User: The target is L-ectoine synthase from Planctomycetota, and the binder is a nanobody. Where do they meet?

Target sequence: MPTATRGYLVRRAADAPTVPCPCGDSTRILTAADGAPLSLHVTSIRDAVRHYHRETTEVYYILSGTGKMELNGDWVDVEAGTVLWVEPGTRHRLVSKTGVTTVVVALPAFNPEDEFFD

Starting nanobody: QVQLQESGGGLVQPGGSLRLSCAASGFTFSDFSMYWVRQAPEKGLEWVSVIRDDGIRKYYADSVKGRFTVSRDNAKNTLYLQMNSLKPEDAAQYYCAKEVDEDDPLLEDVRGQGTQVTVSS

This is the structural model for those sequences.
Amino acid sequence: MPTATRGYLVRRAADAPTVPCPCGDSTRILTAADGAPLSLHVTSIRDAVRHYHRETTEVYYILSGTGKMELNGDWVDVEAGTVLWVEPGTRHRLVSKTGVTTVVVALPAFNPEDEFFD
Amino acid sequence: QVQLQESGGGLVQPGGSLRLSCAASGFTFSDFSMYWVRQAPEKGLEWVSVIRDDGIRKYYADSVKGRFTVSRDNAKNTLYLQMNSLKPEDAAQYYCAKEVDEDDPLLEDVRGQGTQVTVSS
């Protein structure tokens, strides 16, 4: 079912799979399997392990909650409406005692083999 | 002073089992999620498992899911990792780690010194 043939894809979060992940739960709405050049996940986060990507750019858009994002050793507060642009090589994690819900866009689409820890 | 002390590592044959423990002090253990991470020679640090403060919500890396079980005893300030069906690729130094306290102005990562798990035929 390639989406390029119709020129578009419509998918609702309620119809997308939610999977547990180290950070919490991730609802995977647009993925590489759709043939898209990027992925879009909505993720509920409390504490994520610090990591980086070698090829993937990520953009976070915070939908709700408050917390702190570590970026290459610097910590910034996040709240609803915050955008975070994370380029390859940037060590990052999001922490929140009460939980944060965020859109996470990955370009190219999320690849679990492009996650590194140090 | 937050302190974490891992124990229970050792030499085991493939298919064997080990139980790791992590004794915690210097903080309110029951307020924080706790992690297991590991580091093999020539490899970076790898996340293994997390257990939330409630002791009920638990998550595992795909590489260990179904074989490892994380647990905690909040009354004893102790984190555990039961490792079954061990494989050569599980050989590593294993560390327990505490969730970063977002209210701590230092925002300090804390983990122990680790315990070595060796898997050999």
């Amino acid at each position: 079912m390639p989406t390029a043939t119709r020129g578009y894809l419509v998918r609702r979060a309620a119809d997308a799979p939610t999977v547990p992940c180290p950070c919490g739960d991730s609802t995977r709405i647009l993925t590489a399997a759709d043939g898209a050049p990027l992925s879009l996940h909505v993720t509920s986060i409390r504490d994520a392990v610090r990591h980086y990507h070698r090829e993937t750019t990520e953009v976070y858009y915070i939908l709700s909650g408050t917390g702190k994002m570590e970026l290459n050793g610097d910590w910034v507060d996040v709240e609803a409406g915050t955008v975070l642009w994370v380029e390859p090589g940037t060590r990052h994690r999001l922490v929140s005692k009460t939980g944060v819900t965020t859109v996470v866009v990955a370009l190219p689409a999320f690849n679990p083999e492009d996650e590194f820890f140090d | 002073q937050v302190q974490l002390q891992e124990s229970g590592g050792g030499l085991v044959q493939p298919g064997g089992s080990l139980r790791l423990s992590c004794a915690a002090s210097g903080f309110t253990f029951s307020d924080f999620s706790m992690y297991w991470v590991r580091q093999a020679p020539e490899k970076g640090l790898e996340w293994v498992s997390v257990i939330r403060d409630d002791g009920i919500r638990k998550y595992y890396a795909d590489s260990v899911k179904g074989r490892f079980t994380v647990s905690r005893d909040n009354a004893k300030n102790t984190l555990y990792l039961q490792m079954n069906s061990l494989k050569p690729e599980d050989a590593a130094q294993y560390y327990c780690a505490k969730e970063v306290d977002e209210d701590d102005p230092l925002l300090e990562d804390v983990r122990g010194q680790g315990t070595q798990v060796t898997v050999s035929s």

Expert: The site spans strands and loops. It includes the target's acidic Asp47, basic Lys68, Arg93 and Lys97, nonpolar Val49, Trp75 and Val95, and the stretch from Pro20 to Gly24. Numbering is sequential along each chain, with no antibody scheme. All structures and binding effects here are computed, and none is measured.

User: What does E102W do?

Expert: Glu102, in the binder's CDR3, rests against the target's Lys68 and Lys97 and hydrogen-bonds to the Lys97 backbone. With tryptophan, predicted affinity is lower, so the starting design remains the current lead. No reliable pose emerges, but a bulky ring may be a poor substitute for a carboxylate that accepts a backbone hydrogen bond.

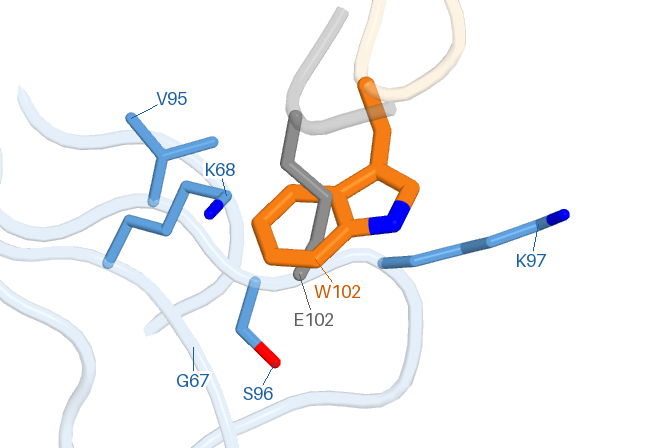
E102W near target Lys68 and Lys97, with the old side chain gray, the new one orange and target residues blue. Here and below, any dashes link polar atoms that lie close in one sampled model; some don't hold up in repeat predictions, and the text doesn't count them.

User: And E99Q?

Expert: Glu99 of CDR3 touches the target's Asp47, putting like charges together. The mutation brings a predicted gain and enters the current lead. Gln99 still touches Asp47, and its neutral amide probably relieves the repulsion while keeping nearly the same shape.

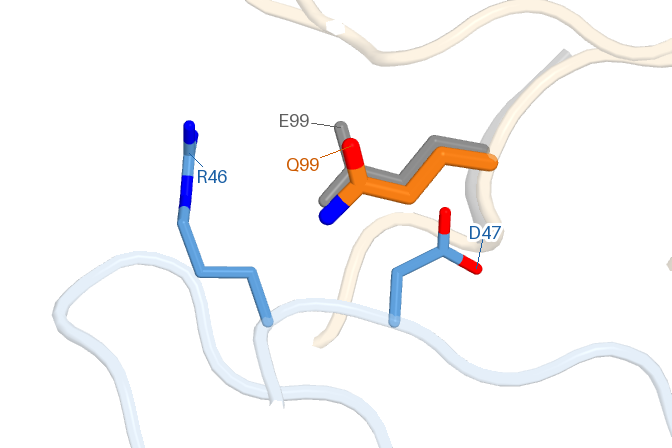
E99Q beside target Arg46 and Asp47.

User: How does E102D fare?

Expert: The binder's Glu102 now contacts target Lys68, Ser96 and Lys97. Predicted affinity is about the same, and the mutation is not kept. Asp102 preserves the bond to the Lys97 backbone and lies against target Gly67, Lys68, Val95 and Ser96, suggesting that either acid can serve here.

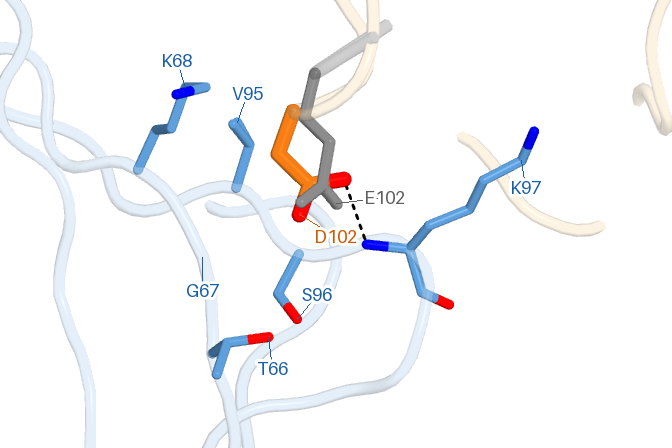
E102D with target Gly67, Lys68 and Val95 to Lys97.

User: What about I56D with Q99E?

Expert: Ile56 in CDR2 has no lasting target contact, while the binder's Gln99 touches target Asp47. This candidate shows a predicted loss and is dropped. Asp56 makes no stable contact either, and Glu99 again puts a negative charge beside Asp47. Undoing the earlier gain is the likely cause, though the effect of I56D is not isolated.

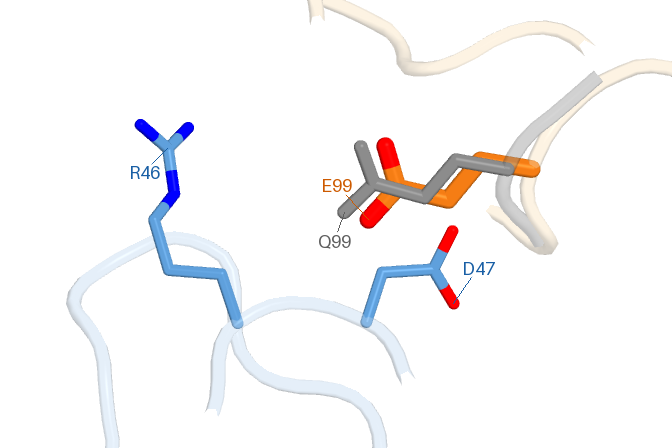
Q99E beside target Arg46 and Asp47.

User: What happens with F32D and D101Y?

Expert: Phe32 in CDR1 has no consistent partner, and Asp101 in CDR3 forms a salt bridge with target Lys97. Predicted affinity is far lower, so the current lead stands. The pose is uncertain. Losing the bridge could matter, as could adding an acid near target Asp47, but the two cannot be separated.

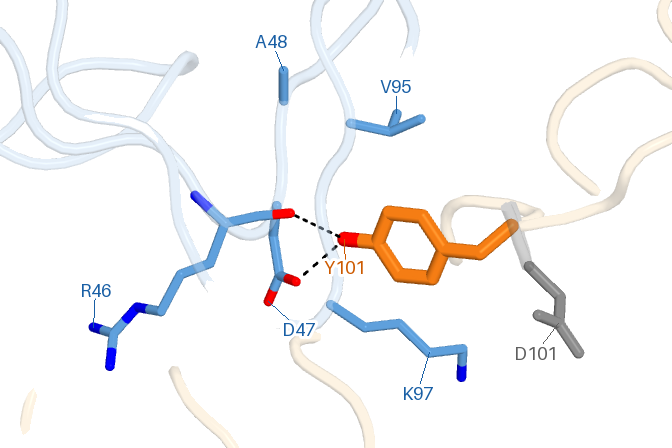
D101Y with target Asp47, Val95 and Lys97.

User: And D109G?

Expert: Asp109 of CDR3 makes a salt bridge with target Arg93. Glycine gives a large predicted loss, so the aspartate stays. The candidate cannot be placed reliably on the target. That charge pair is plausibly an anchor, although glycine may also loosen the loop.

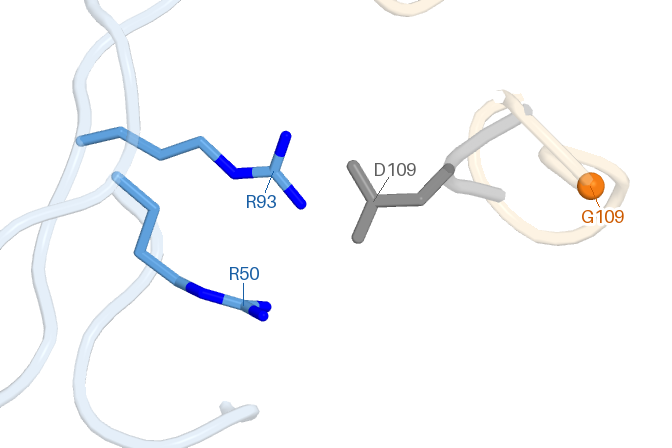
D109G laid onto the earlier design's pose, with target Arg50 and Arg93.

User: What do L107D and D109L do together?

Expert: In CDR3, Leu107 lies against target Lys68 and Trp75, and Asp109 pairs with target Arg93. The swap leaves predicted affinity far lower and is discarded. There is no dependable pose to inspect. Since net charge is unchanged, the placement of the acid and the nonpolar side chain seems to matter.

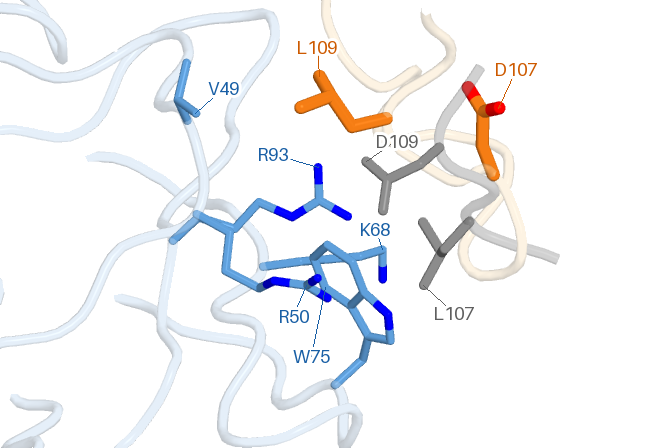
L107D and D109L with target Lys68, Trp75 and Arg93.

User: How about V100W with E102D?

Expert: Val100 in CDR3 touches target Trp75, and the binder's Glu102 meets target Lys68, Ser96 and Lys97. A large predicted loss rules the pair out. The new contacts are unclear, but E102D alone makes little difference, which points to the tryptophan, perhaps too large for this spot.

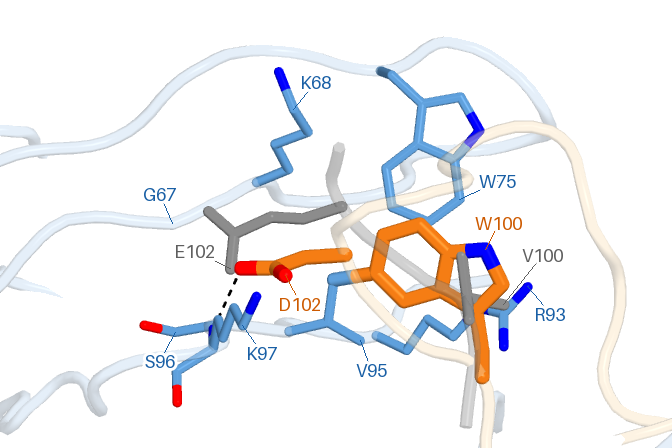
V100W and E102D with target Lys68, Trp75 and Lys97.

User: What does F32K do?

Expert: The binder's Phe32 makes no persistent contact with the target. With lysine, predicted affinity is higher, and this candidate becomes the current lead. Lys32 forms a salt bridge with target Asp47 and the pose shifts. The binder's Ser33 gains hydrogen bonds to Asp47, while its Arg52 gives up a salt bridge there. A positive charge in CDR1 probably helps draw that loop onto the acid.

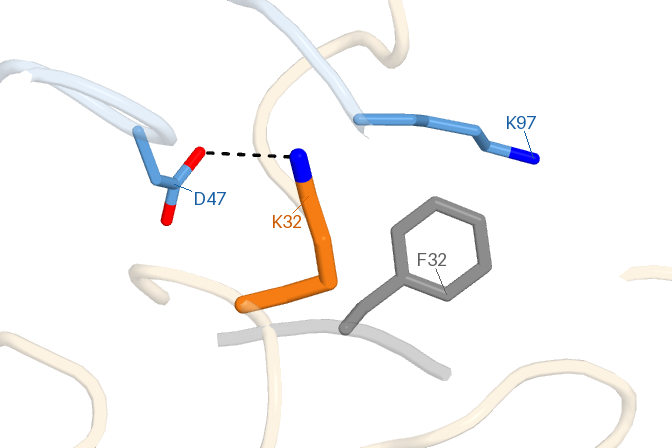
F32K with target Asp47 and Lys97.

User: And I56T with Q99E?

Expert: The binder's Ile56 still lacks a regular partner. Its Gln99 now hydrogen-bonds to target Asp47, Arg93 and the Ala48 backbone, and touches Val95. The predicted loss is large, and neither mutation is kept. Thr56 remains unengaged, Glu99 sits against Asp47, and the binder's Lys32 loses its salt bridge. Repulsion from Glu99 is again the likely explanation, though I56T may contribute.

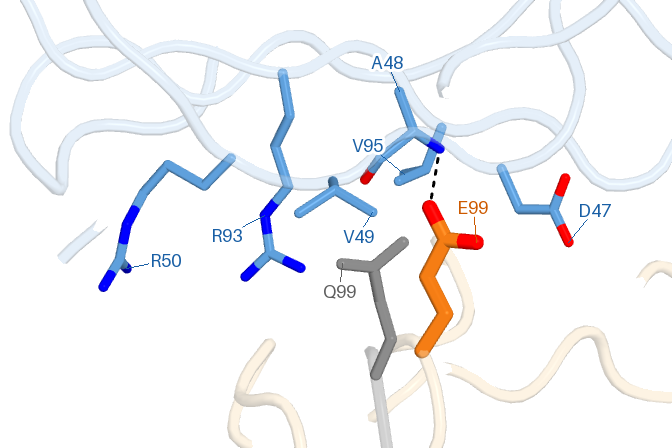
Q99E with target Asp47, Ala48, Arg93 and Val95.

User: What about R52F with D109Q?

Expert: Arg52 in CDR2 hydrogen-bonds to the backbone of target Cys21 and Pro22 and touches Val49, while the binder's Asp109 pairs with target Arg93. Predicted affinity falls steeply, leaving the current lead in place. No pose is trustworthy. Phenylalanine cannot donate those hydrogen bonds and glutamine cannot form a salt bridge, so either or both could be responsible.

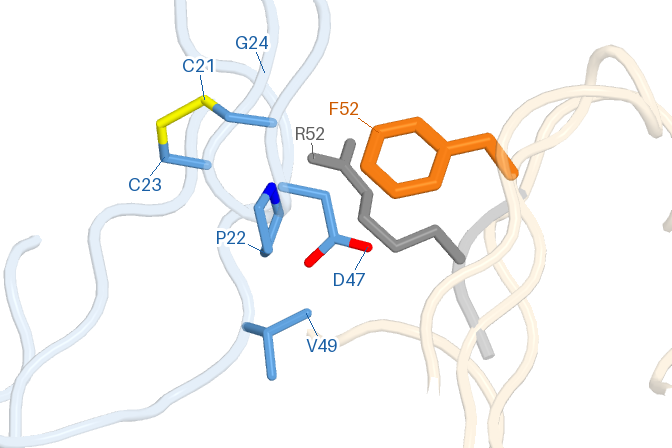
R52F with target Cys21 to Gly24, Asp47 and Val49.

User: How does V100P with E102D fare?

Expert: The binder's Val100 touches target Trp75, and its Glu102 meets target Lys68, Ser96 and the Lys97 backbone. The result is a predicted gain, and both mutations join the current lead. Pro100 keeps the Trp75 contact, while Asp102 holds the backbone bond and adds target Gly67 and Val95. Since E102D alone changes little in an earlier design, proline may be helping by stiffening CDR3, possibly in concert with the shorter acid.

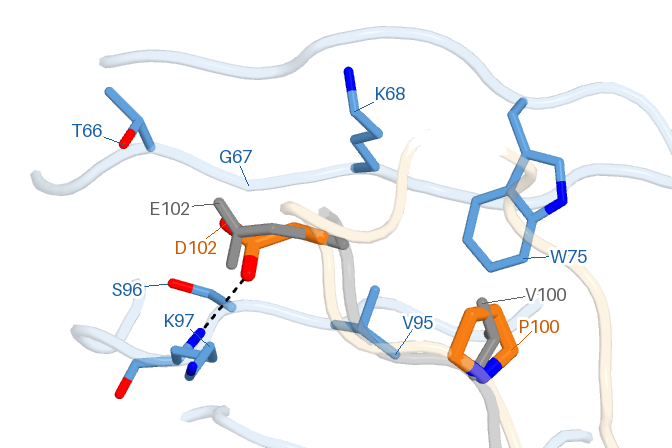
V100P and E102D with target Gly67, Trp75, Val95 and Lys97.

User: And D31S?

Expert: Asp31 in CDR1 only grazes target Asp47. Predicted affinity is essentially unchanged, so the current lead stays. Ser31 is just as peripheral, and the binder's Ser33 loses a hydrogen bond to Asp47. This position may be too far out for its charge to matter much.

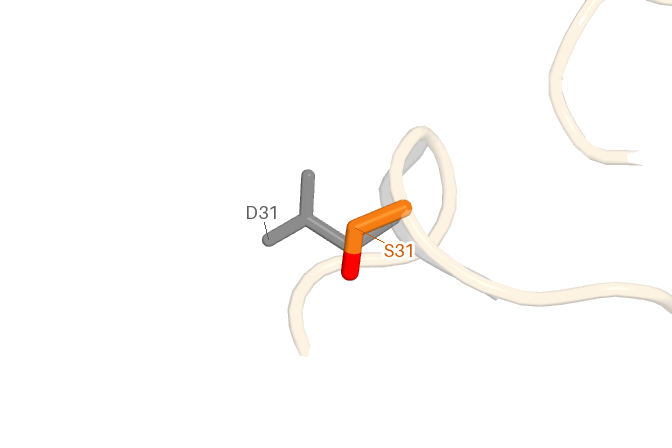
D31S, with no target residue near enough to draw.

User: What happens with P100L?

Expert: The binder's Pro100 sits against target Trp75. Leucine produces a large predicted loss, so proline is retained. Leu100 still reaches Trp75, but the binder's Lys32 loses its bridge to target Asp47 and lies near the like-charged target Lys97. A larger, more flexible residue here may change how the whole nanobody seats.

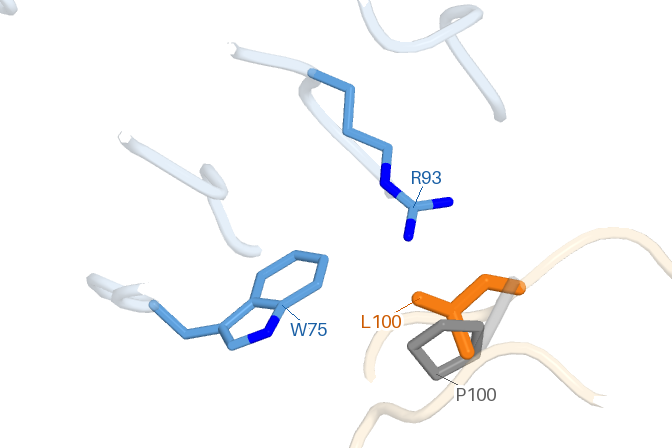
P100L with target Trp75 and Arg93.

User: How about Q99F?

Expert: The binder's Gln99 hydrogen-bonds to target Asp47, Arg93 and the Ala48 backbone. This candidate has lower predicted affinity and is set aside. Phe99 touches target Asp47 and Val49 but makes none of those bonds. Being uncharged is apparently only part of glutamine's value, since its amide also donates and accepts hydrogen bonds.

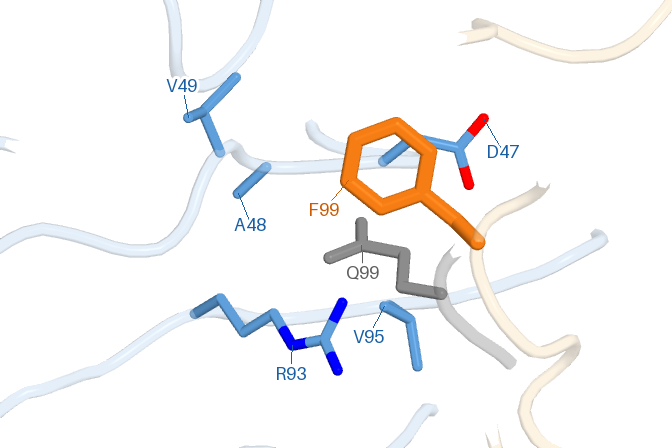
Q99F with target Asp47, Ala48, Val49 and Arg93.

User: What do R52K and P100I do?

Expert: The binder's Arg52 bonds to the backbone of target Pro22, Cys23 and Asp47 and touches Val49, while its Pro100 meets target Trp75. Together the mutations give a predicted loss and are not carried forward. Lys52 keeps those contacts except Cys23. Ile100 still touches Trp75, but the backbone of the binder's Leu107 loses its hydrogen bond to that residue. Either lysine's more limited bonding or an altered CDR3 shape could explain this.

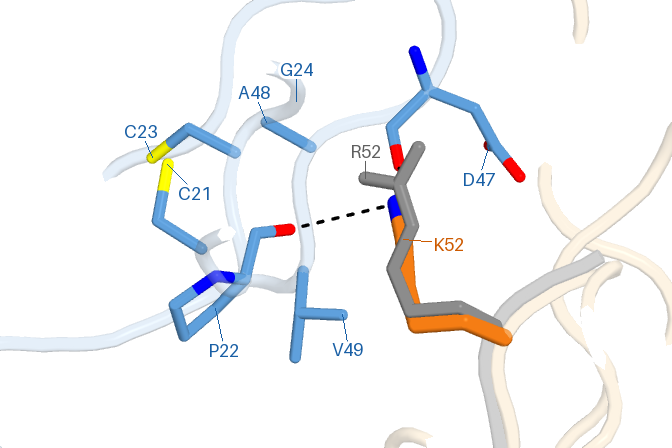
R52K with target Pro22, Cys23, Asp47 and Val49.

User: And V50Y?

Expert: Val50 in CDR2 rests on target Val49. Predicted affinity is lower with tyrosine, so valine stays. Tyr50 keeps that contact, but the binder's Arg52 trades its backbone bonds with target Cys23 and Asp47 for bonding to Cys21. The larger ring may be displacing its neighbor.

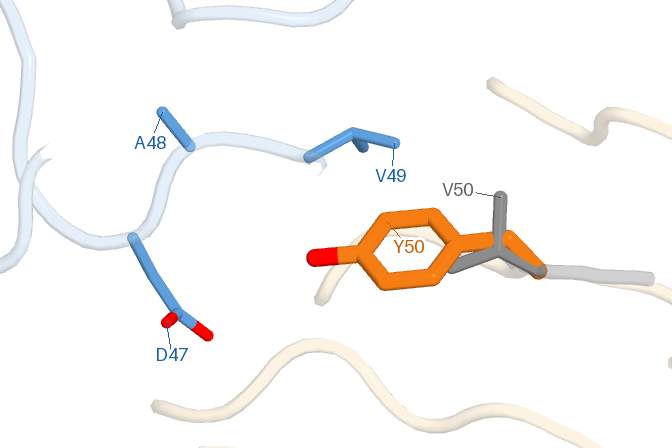
V50Y with target Asp47, Ala48 and Val49.

User: What about K32F with P100I?

Expert: The binder's Lys32 pairs with target Asp47, and its Pro100 contacts target Trp75. The pair brings a large predicted loss and is dropped. Phe32 lies against target Lys97 with the salt bridge gone, and Ile100 touches target Trp75 and Val95. The binder's Ser33, Arg52 and Arg57 each lose a bond to the target backbone. The missing charge and the missing proline may both contribute.

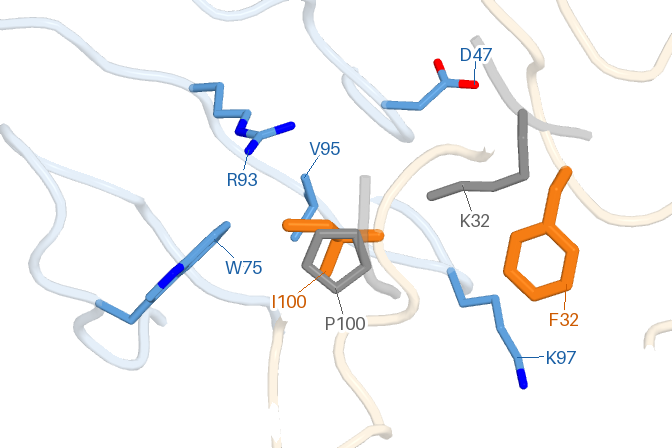
K32F and P100I with target Asp47, Trp75, Val95 and Lys97.

User: Which design comes out best overall?

Expert: The one carrying F32K, E99Q, V100P and E102D. Its predicted affinity is far higher than the starting design's, and its interface is modelled with confidence.

Final nanobody: QVQLQESGGGLVQPGGSLRLSCAASGFTFSDKSMYWVRQAPEKGLEWVSVIRDDGIRKYYADSVKGRFTVSRDNAKNTLYLQMNSLKPEDAAQYYCAKQPDDDDPLLEDVRGQGTQVTVSS

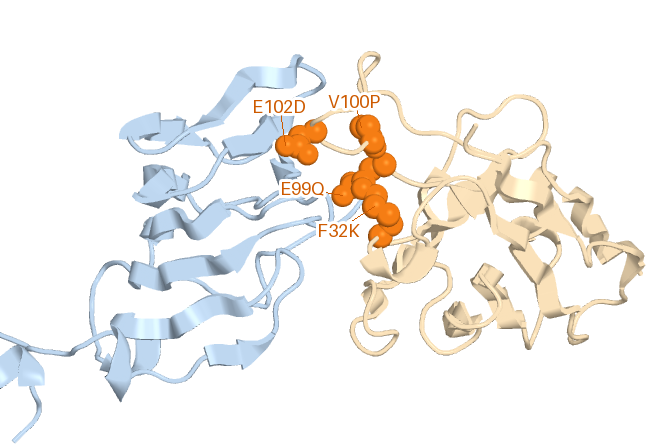
The whole final complex, with the target pale blue, the binder pale orange and the mutated side chains as orange spheres.

User: What does this target want from a binder?

Expert: Around target Asp47, the predictions favor a positive side chain at binder position 32 and a neutral, hydrogen-bonding amide at 99. The target's basic residues take the binder's acids, with Asp109 facing Arg93 and Asp101, Asp102 and Asp103 gathered around Lys97, although glutamate also serves at 102. Against target Trp75, the favored design places a compact proline at 100 and a leucine at 107. In CDR2, it keeps a small nonpolar residue at 50 and an arginine at 52 that bonds to the target backbone. Support for 52, 101 and 107 comes from contacts and paired mutations, and for 103 from contacts alone.

The predictions argue against an acid or phenylalanine at binder position 99, large rings at 50 or 102, bulkier replacements for Pro100, and removing the acid at 109.